The target is a cold shock domain-containing protein from Piscirickettsiaceae.

Target sequence: MKNMKFQGKVLNWNDEKGFGFVEPNGGGKRAFVHIKAFKPRSRRPVNGEIIVYELVQDNNNRYKAENIQFARDARHLKKRSQAKKRQSLG

Starting minibinder: SQEELEELKELESNLKIFEKQLKFLSKSDLKDVFNAMKSFAGPYLAEYQRKMKKAKSAKAKIKVIIELAKKIGNPDAVNDFIMAAEHLKENQ

Backbone model:
């Protein structure tokens, strides 16, 4: 099943217990964030960090973030690829 | 309106579930639930931080947490708090 991708800010991250919330950019439903929704052995988030995620709703109107990626890492990969492209043309 | 009445009933139902979940938690985990609620608290944050510091027993902490959840008054937010409480209970 295809889930829409959202981007939002990590809130109230509890690093010891591995959970927090995400507030979507532009408003909308906040979602629960569990450390296990990140890739295994990925770094841990901090408050205010921007993540990209799929929003999943359960039977009880509870919203969870799944398949989480750090927007910062995606931006770094994009920036590195663009710099490489310019270098090869020039 | 009928829609407003249904939302109020949902809020009251969610608050009852939340309170039941809080009763399984230690004082330390109750502090973690409160910390998870901070970004939802809006203008109530400073008042409820003081109340939480004064609340010495688990029962007193639960009272403060439920009062804050009522002030927030958003059934979706209370569902978020329930998920935090359930997560903490599972990891005790």
């Amino acid at each position: 099943m295809k889930n829409m991708k959202f981007q939002g800010k990590v809130l109230n991250w509890n690093d010891e217990k591995g959970f927090g919330f995400v507030e979507p950019n532009g408003g909308g439903k906040r979602a629960f964030v569990h450390i296990k929704a990140f890739k295994p052995r990925s770094r841990r988030p901090v408050n205010g960090e921007i993540i990209v995620y799929e929003l999943v709703q359960d039977n009880n109107n509870r919203y969870k973030a799944e398949n989480i990626q750090f927007a910062r890492d995606a931006r770094h990969l994009k920036k590195r690829s663009q710099a490489k492209k310019r270098q090869s043309l020039g | 309106s009928q829609e407003e009445l249904e939302e109020l009933k949902e809020l009251e139902s969610n608050l009852k579930i939340f309170e039941k979940q809080l009763k399984f938690l230690s004082k330390s985990d109750l502090k973690d639930v409160f910390n998870a609620m901070k970004s939802f608290a809006g203008p109530y944050l400073a008042e409820y931080q003081r109340k939480m510091k004064k609340a010495k027993s688990a029962k007193a902490k639960i009272k403060v947490i439920i009062e804050l959840a009522k002030k927030i008054g958003n059934p979706d937010a209370v569902n978020d708090f329930i998920m935090a409480a359930e997560h903490l209970k599972e990891n005790q």

None of these binders has been made or tested, so every structure and binding effect here is a computed prediction.

## Variant 1: positions 79 and 84

Suppose we change Asn79 to Ser and Ala84 to Tyr, both in the binder's helix 5. Is binding predicted to drop?

Prediction: Yes, sharply. In the starting design, Asn79 rests against the target's Arg62 and Ala84 against its Phe19. The variant has no reliable docked structure. Tyrosine may be too large for alanine's space, but either edit could be responsible.

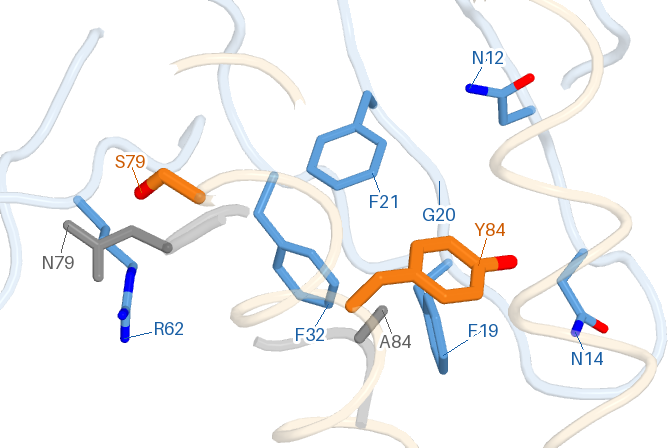
Ala84 to Tyr and Asn79 to Ser near the target's Phe19, Phe21, Phe32 and Arg62, with old side chains gray, new ones orange and target residues blue. Only one of the repeated predictions is pictured each time, with dashes for its possible hydrogen bonds; the discussion ignores those that don't recur across predictions.

## Variant 2: position 18

With Phe18 to Leu in helix 1, would the binder hold on more firmly?

Prediction: No, less firmly. Neither side chain keeps a contact with the target, yet the binder's Ser39 loses touch with the target's Leu11. The larger ring may support the binder's own fold.

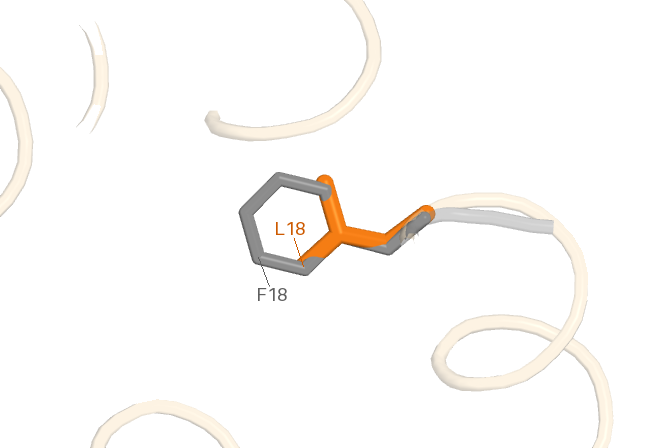
Phe18 to Leu, with no target residue close enough to draw.

## Variant 3: positions 39 and 88

If we introduce Ser39 to Thr in helix 2 and Leu88 to Phe in helix 5, should we expect an improvement?

Prediction: No, expect a steep decline. Ser39 touches the target's Leu11 and hydrogen-bonds with its Asn12 and Arg30, while Leu88 lies against its Lys17 and Phe19. Both edits add bulk, and no convincing complex emerges. Crowding at either site is plausible.

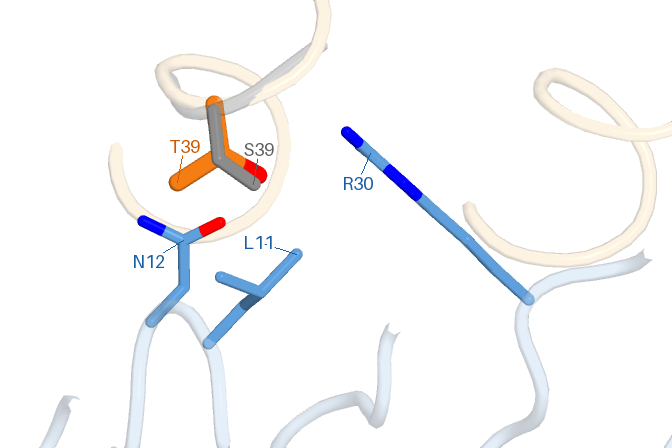
Ser39 to Thr, laid onto the earlier design's pose, beside the target's Leu11, Asn12 and Arg30.

## Variant 4: positions 61 and 74

Are Lys61 to Phe in helix 4 and Asn74 to Ser in a binder loop likely to make the binder stickier?

Prediction: Yes, likely stickier. Neither position steadily touches the target before or after, so the contacts don't explain the gain, and neither edit can take sole credit. Both carry forward in the best design so far.

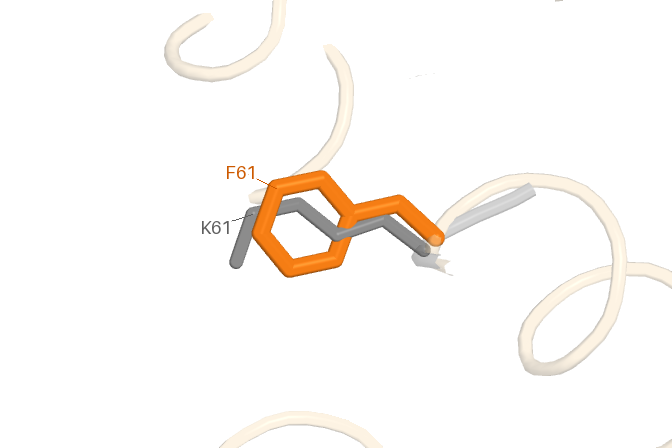
Lys61 to Phe, with no target residue within drawing range.

## Variant 5: position 83

Does Met83 to Phe in helix 5 compromise binding relative to the best design so far?

Prediction: Yes, severely. Met83 nestles against the target's Phe32, Arg62, Tyr63 and Lys64. Phenylalanine keeps these neighbors and reaches its Asp58, and new contacts appear elsewhere. However, the binder's Ser39 leaves the target's Leu11, and its Asn79 loses a hydrogen bond to the backbone of the target's Asn61. A rigid ring may shift an interface that flexible methionine adapts to.

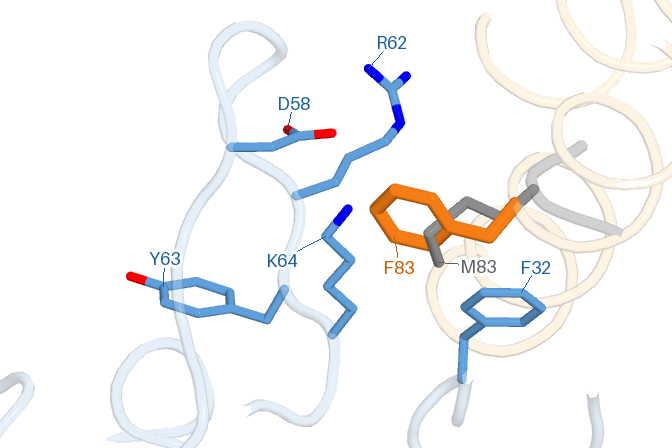
Met83 to Phe among the target's Phe32, Asp58, Arg62, Tyr63 and Lys64.

## Variant 6: positions 82 and 88

Is pairing Ile82 to Gln with Leu88 to Ile, both in helix 5, neutral for binding?

Prediction: No, it's detrimental. Position 82 still only grazes the target's Arg62, and position 88 still lies against its Lys17 and Phe19. With the same contacts and two edits at once, the cause is unclear.

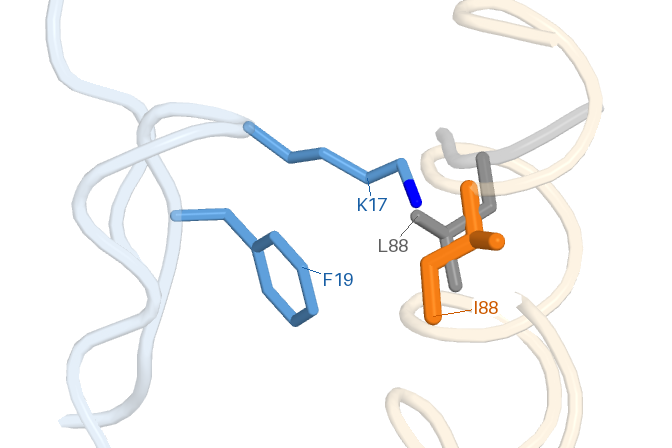
Leu88 to Ile beside the target's Lys17 and Phe19.

## Variant 7: position 86

Assume we change Glu86 to Gln in helix 5. Is binding predicted to fall?

Prediction: Yes, it falls. Glu86 forms a salt bridge with the target's Arg62, which glutamine only brushes. The two side chains are similar in shape, so the negative charge is probably what matters.

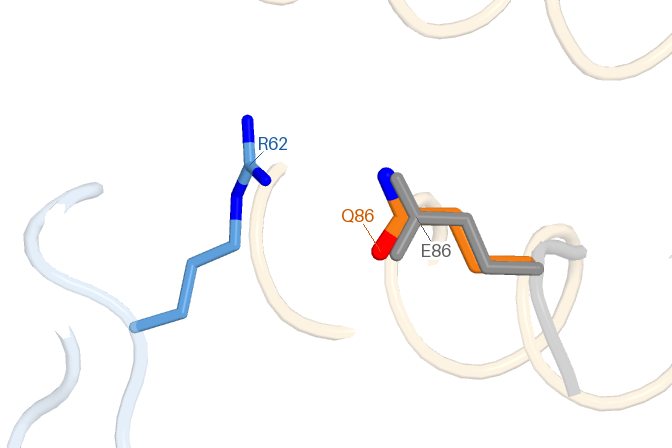
Glu86 to Gln next to the target's Arg62.

## Variant 8: position 35

Would Asn35 to Val in helix 2 give a firmer grip?

Prediction: No, a much weaker one. Both residues make only glancing contact with the target's Asn12, which doesn't explain such a loss. Valine branches right beside the backbone and might disturb this stretch of helix.

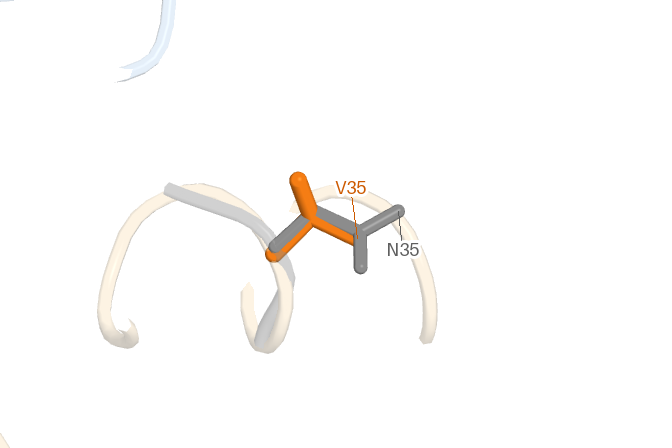
Asn35 to Val, with no target residue near enough to show.

## Variant 9: position 80

Should we expect Asp80 to Leu in helix 5 to improve the binder?

Prediction: Yes, improvement expected. Asp80 touches only the target's Phe21, while leucine also reaches its Arg30, Ala31 and Phe32. A hydrophobic side chain probably suits this aromatic surface better than a charge that must shed water.

The binder's Ala36 also gains the target's Phe21, and its Asn79 bonds to the backbone of the target's Asn60. In exchange, the binder's Ser39 gives up backbone hydrogen bonds and its Asp76 stops packing against the target's Lys29. Leu80 joins Phe61 and Ser74 in the best design so far.

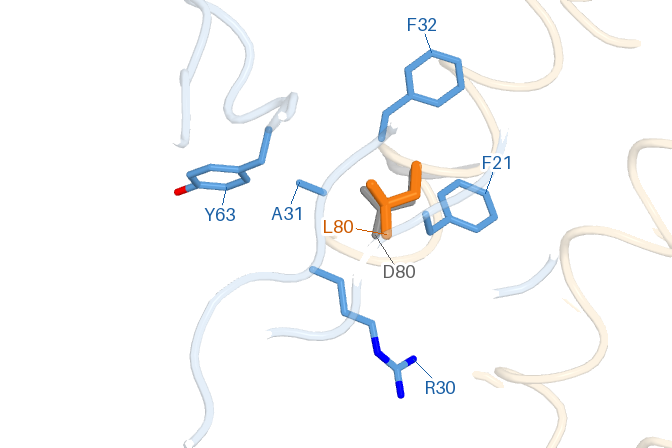
Asp80 to Leu against the target's Phe21, Arg30, Ala31 and Phe32.

## Variant 10: positions 10 and 83

Are Glu10 to Asp in helix 1 and Met83 to Arg in helix 5 likely to add stickiness?

Prediction: No, the binder is likely less sticky. Position 10 loses its faint contact with the target's Asn61. Arg83 keeps methionine's packing against the target's Phe32 and Lys64, but brings positive charge close to that lysine and the target's Arg62. The binder's Asn79 also loses its bond to the target's Asn61. Repulsion is a plausible cause, though neither edit is tested alone.

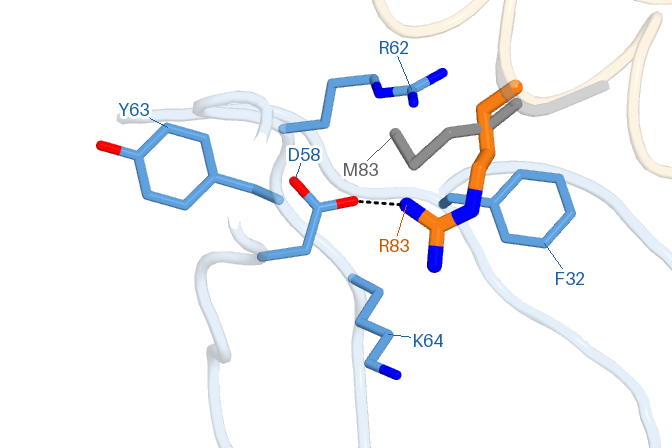
Met83 to Arg near the target's Phe32, Arg62 and Lys64.

## Variant 11: position 10

Does Glu10 to Gln compromise binding?

Prediction: No, it roughly matches the best design so far. The light touch on the target's Asn61 disappears, suggesting that neither this contact nor the charge contributes much. Glu10 stays.

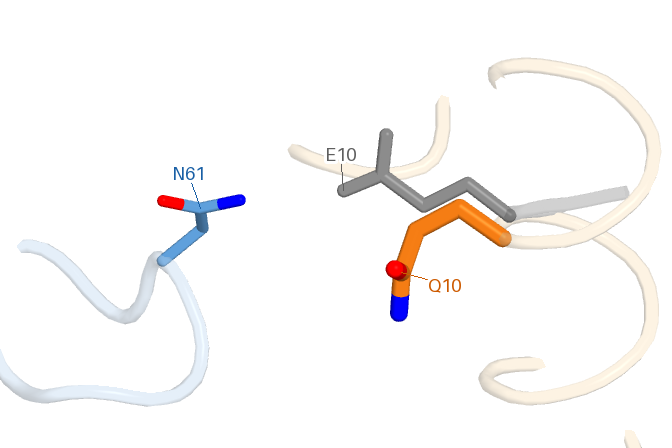
Glu10 to Gln near the target's Asn61.

## Variant 12: position 84

Is Ala84 to Val a neutral change for binding?

Prediction: Yes, essentially neutral. Alanine touches the target's Phe19, and valine adds its Phe21 and Phe32. The binder's Ser39 also regains a backbone hydrogen bond with the target's Arg30. Valine seems to fit, but the extra contacts bring no clear benefit, so Ala84 stays.

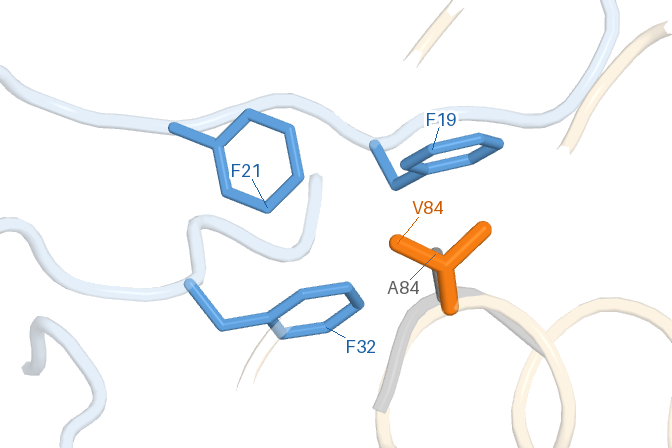
Ala84 to Val facing the target's Phe19, Phe21 and Phe32.

## Variant 13: positions 83 and 84

Suppose we combine Met83 to Val with Ala84 to Ile. Is binding predicted to weaken?

Prediction: Yes, greatly. Val83 keeps methionine's partners on the target, Phe32, Arg62 and Lys64, while Ile84 extends from its Phe19 to Phe21 and Phe32. But the binder's Ala36 loses the target's Phe19, and its Asn79 loses the bond to the target's Asn60. Adjacent branched side chains may alter how helix 5 settles.

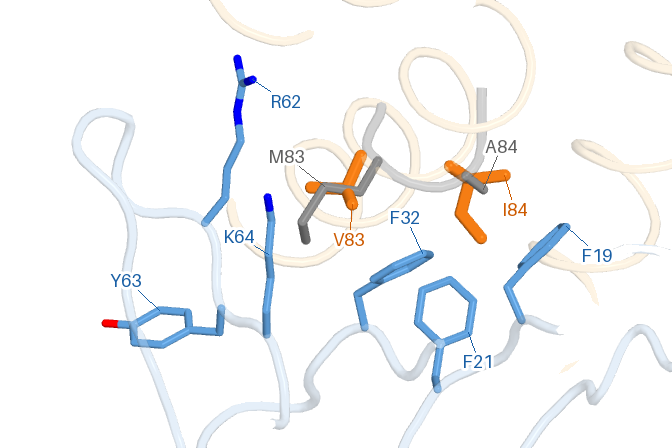
Met83 to Val and Ala84 to Ile by the target's Phe19, Phe21, Phe32, Arg62 and Lys64.

## Variant 14: position 17

With Ile17 to Gln in helix 1, would the binder hold more tightly?

Prediction: No, about as tightly as before. Either side chain just skims the target's Arg62, so this peripheral spot seems to accept both hydrophobic and polar residues. The edit is not kept.

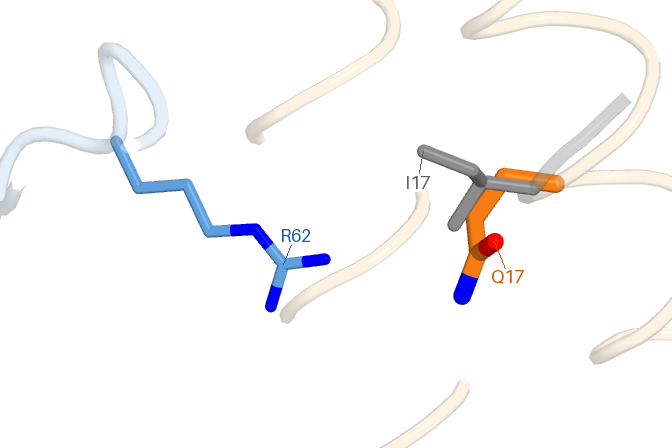
Ile17 to Gln near the target's Arg62.

## Variant 15: positions 32 and 35

If we introduce Asp32 to His and Asn35 to Phe in helix 2, should we expect better binding?

Prediction: No, expect no meaningful change. Asp32's salt bridge with the target's Lys17 gives way to histidine lying against that lysine and hydrogen-bonding to the target's Asn14, perhaps an even trade. Phe35, like asparagine, hardly meets the target's Asn12. Neither edit carries forward.

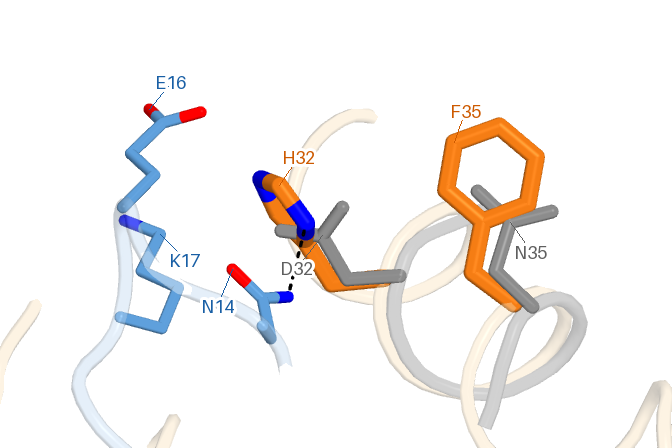
Asp32 to His and Asn35 to Phe, with the target's Asn14, Glu16 and Lys17.

## Variant 16: position 84

Is Ala84 to Ile alone likely to make the binder stickier?

Prediction: No, likely less sticky. Isoleucine touches the target's Phe21 as well as Phe19, but the binder's Leu88 loses Phe19. Since valine is tolerated, isoleucine may just exceed the available room. The loss is smaller than in variant 13, suggesting that Val83 adds its own cost there.

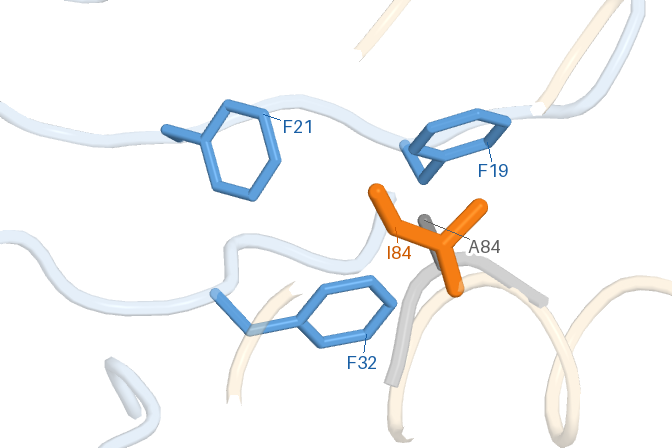
Ala84 to Ile opposite the target's Phe19, Phe21 and Phe32.

## Variant 17: position 35

Does Asn35 to Asp compromise binding?

Prediction: No, it stays about level. Aspartate keeps the marginal contact with the target's Asn12. Like asparagine and phenylalanine, it lacks valine's branch beside the backbone, which hints that shape matters more than polarity here. Asn35 stays.

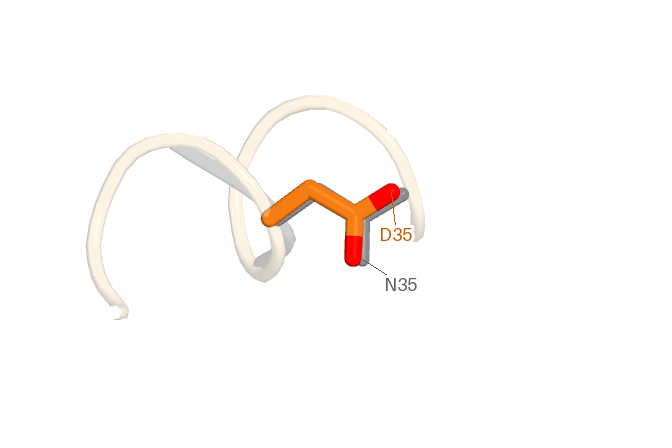
Asn35 to Asp, with no target residue close enough to appear.

## Variant 18: positions 76 and 84

Are Asp76 to Val and Ala84 to Asn, both in helix 5, neutral together?

Prediction: No, they're highly detrimental. The variant has no dependable bound arrangement. Valine cannot make Asp76's salt bridge with the target's Lys29, and asparagine puts a polar group where alanine meets the target's Phe19. Either could account for the loss.

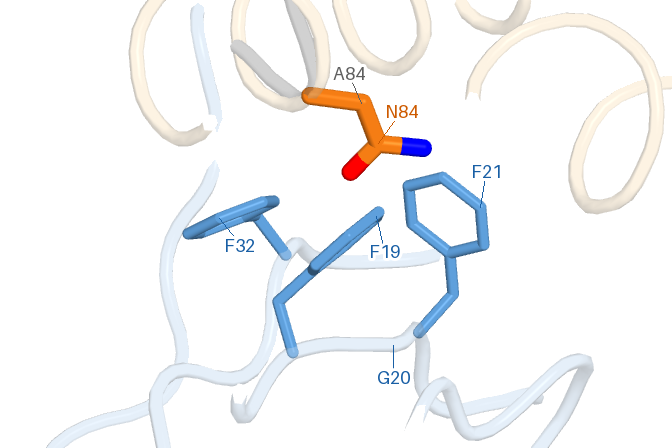
Ala84 to Asn, laid onto the earlier design's pose, near the target's Phe19, Gly20, Phe21 and Phe32.

## Variant 19: position 10

Assume we change Glu10 to Phe. Is binding predicted to drop?

Prediction: No, it stays roughly level. The ring, like glutamate, only brushes the target's Asn61, so there is probably little surface for it to cover. The edit is not kept.

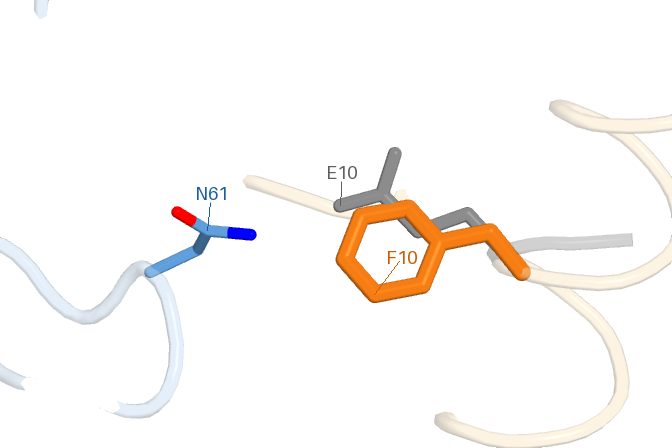
Glu10 to Phe beside the target's Asn61.

## What the target wants

The best design overall comes from variant 9 and carries Lys61 to Phe, Asn74 to Ser and Asp80 to Leu. It is predicted to bind better than the starting design, with a confidently modelled interface.

Final sequence: SQEELEELKELESNLKIFEKQLKFLSKSDLKDVFNAMKSFAGPYLAEYQRKMKKAKSAKAFIKVIIELAKKIGSPDAVNLFIMAAEHLKENQ

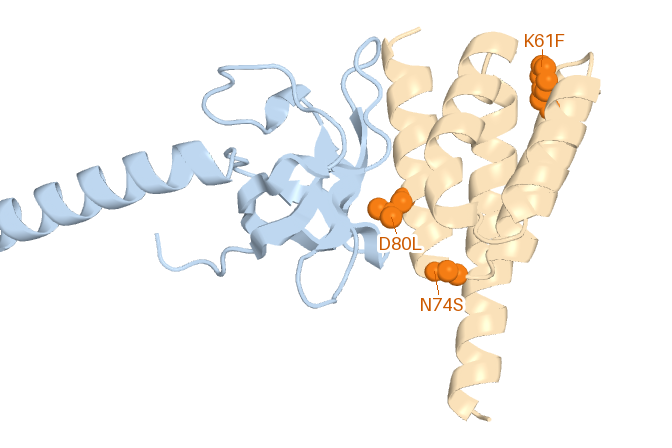
The final complex, with the target pale blue, the binder pale orange and side chains that differ from the start as orange spheres.

The predictions favor well-fitted hydrophobic side chains over the target's Phe19, Phe21 and Phe32. The binder's helix 5 does best with leucine at 80, flexible methionine at 83 and a small nonpolar residue, alanine or valine, at 84. Its His87 and Leu88, with Ala36 and Phe40 from helix 2, complete the cover.

Around that patch, the predictions favor acidic partners for the target's positive charges. The clearest case is the binder's Glu86 with the target's Arg62. The binder's Asp76 pairs with the target's Lys29, and its Asp29 and Asp32 with the target's Lys17, though His32 is tolerated alongside Phe35. The binder's Ser39 and Asn79 add hydrogen bonds, while positions 10 and 17 seem permissive.

The predictions argue against phenylalanine at binder position 83, isoleucine at 84, valine at 35, leucine at 18 and a return to aspartate at 80. Paired edits also cast doubt on arginine or valine at 83 and tyrosine or asparagine at 84. Throughout, a good fit appears to matter more than extra contacts.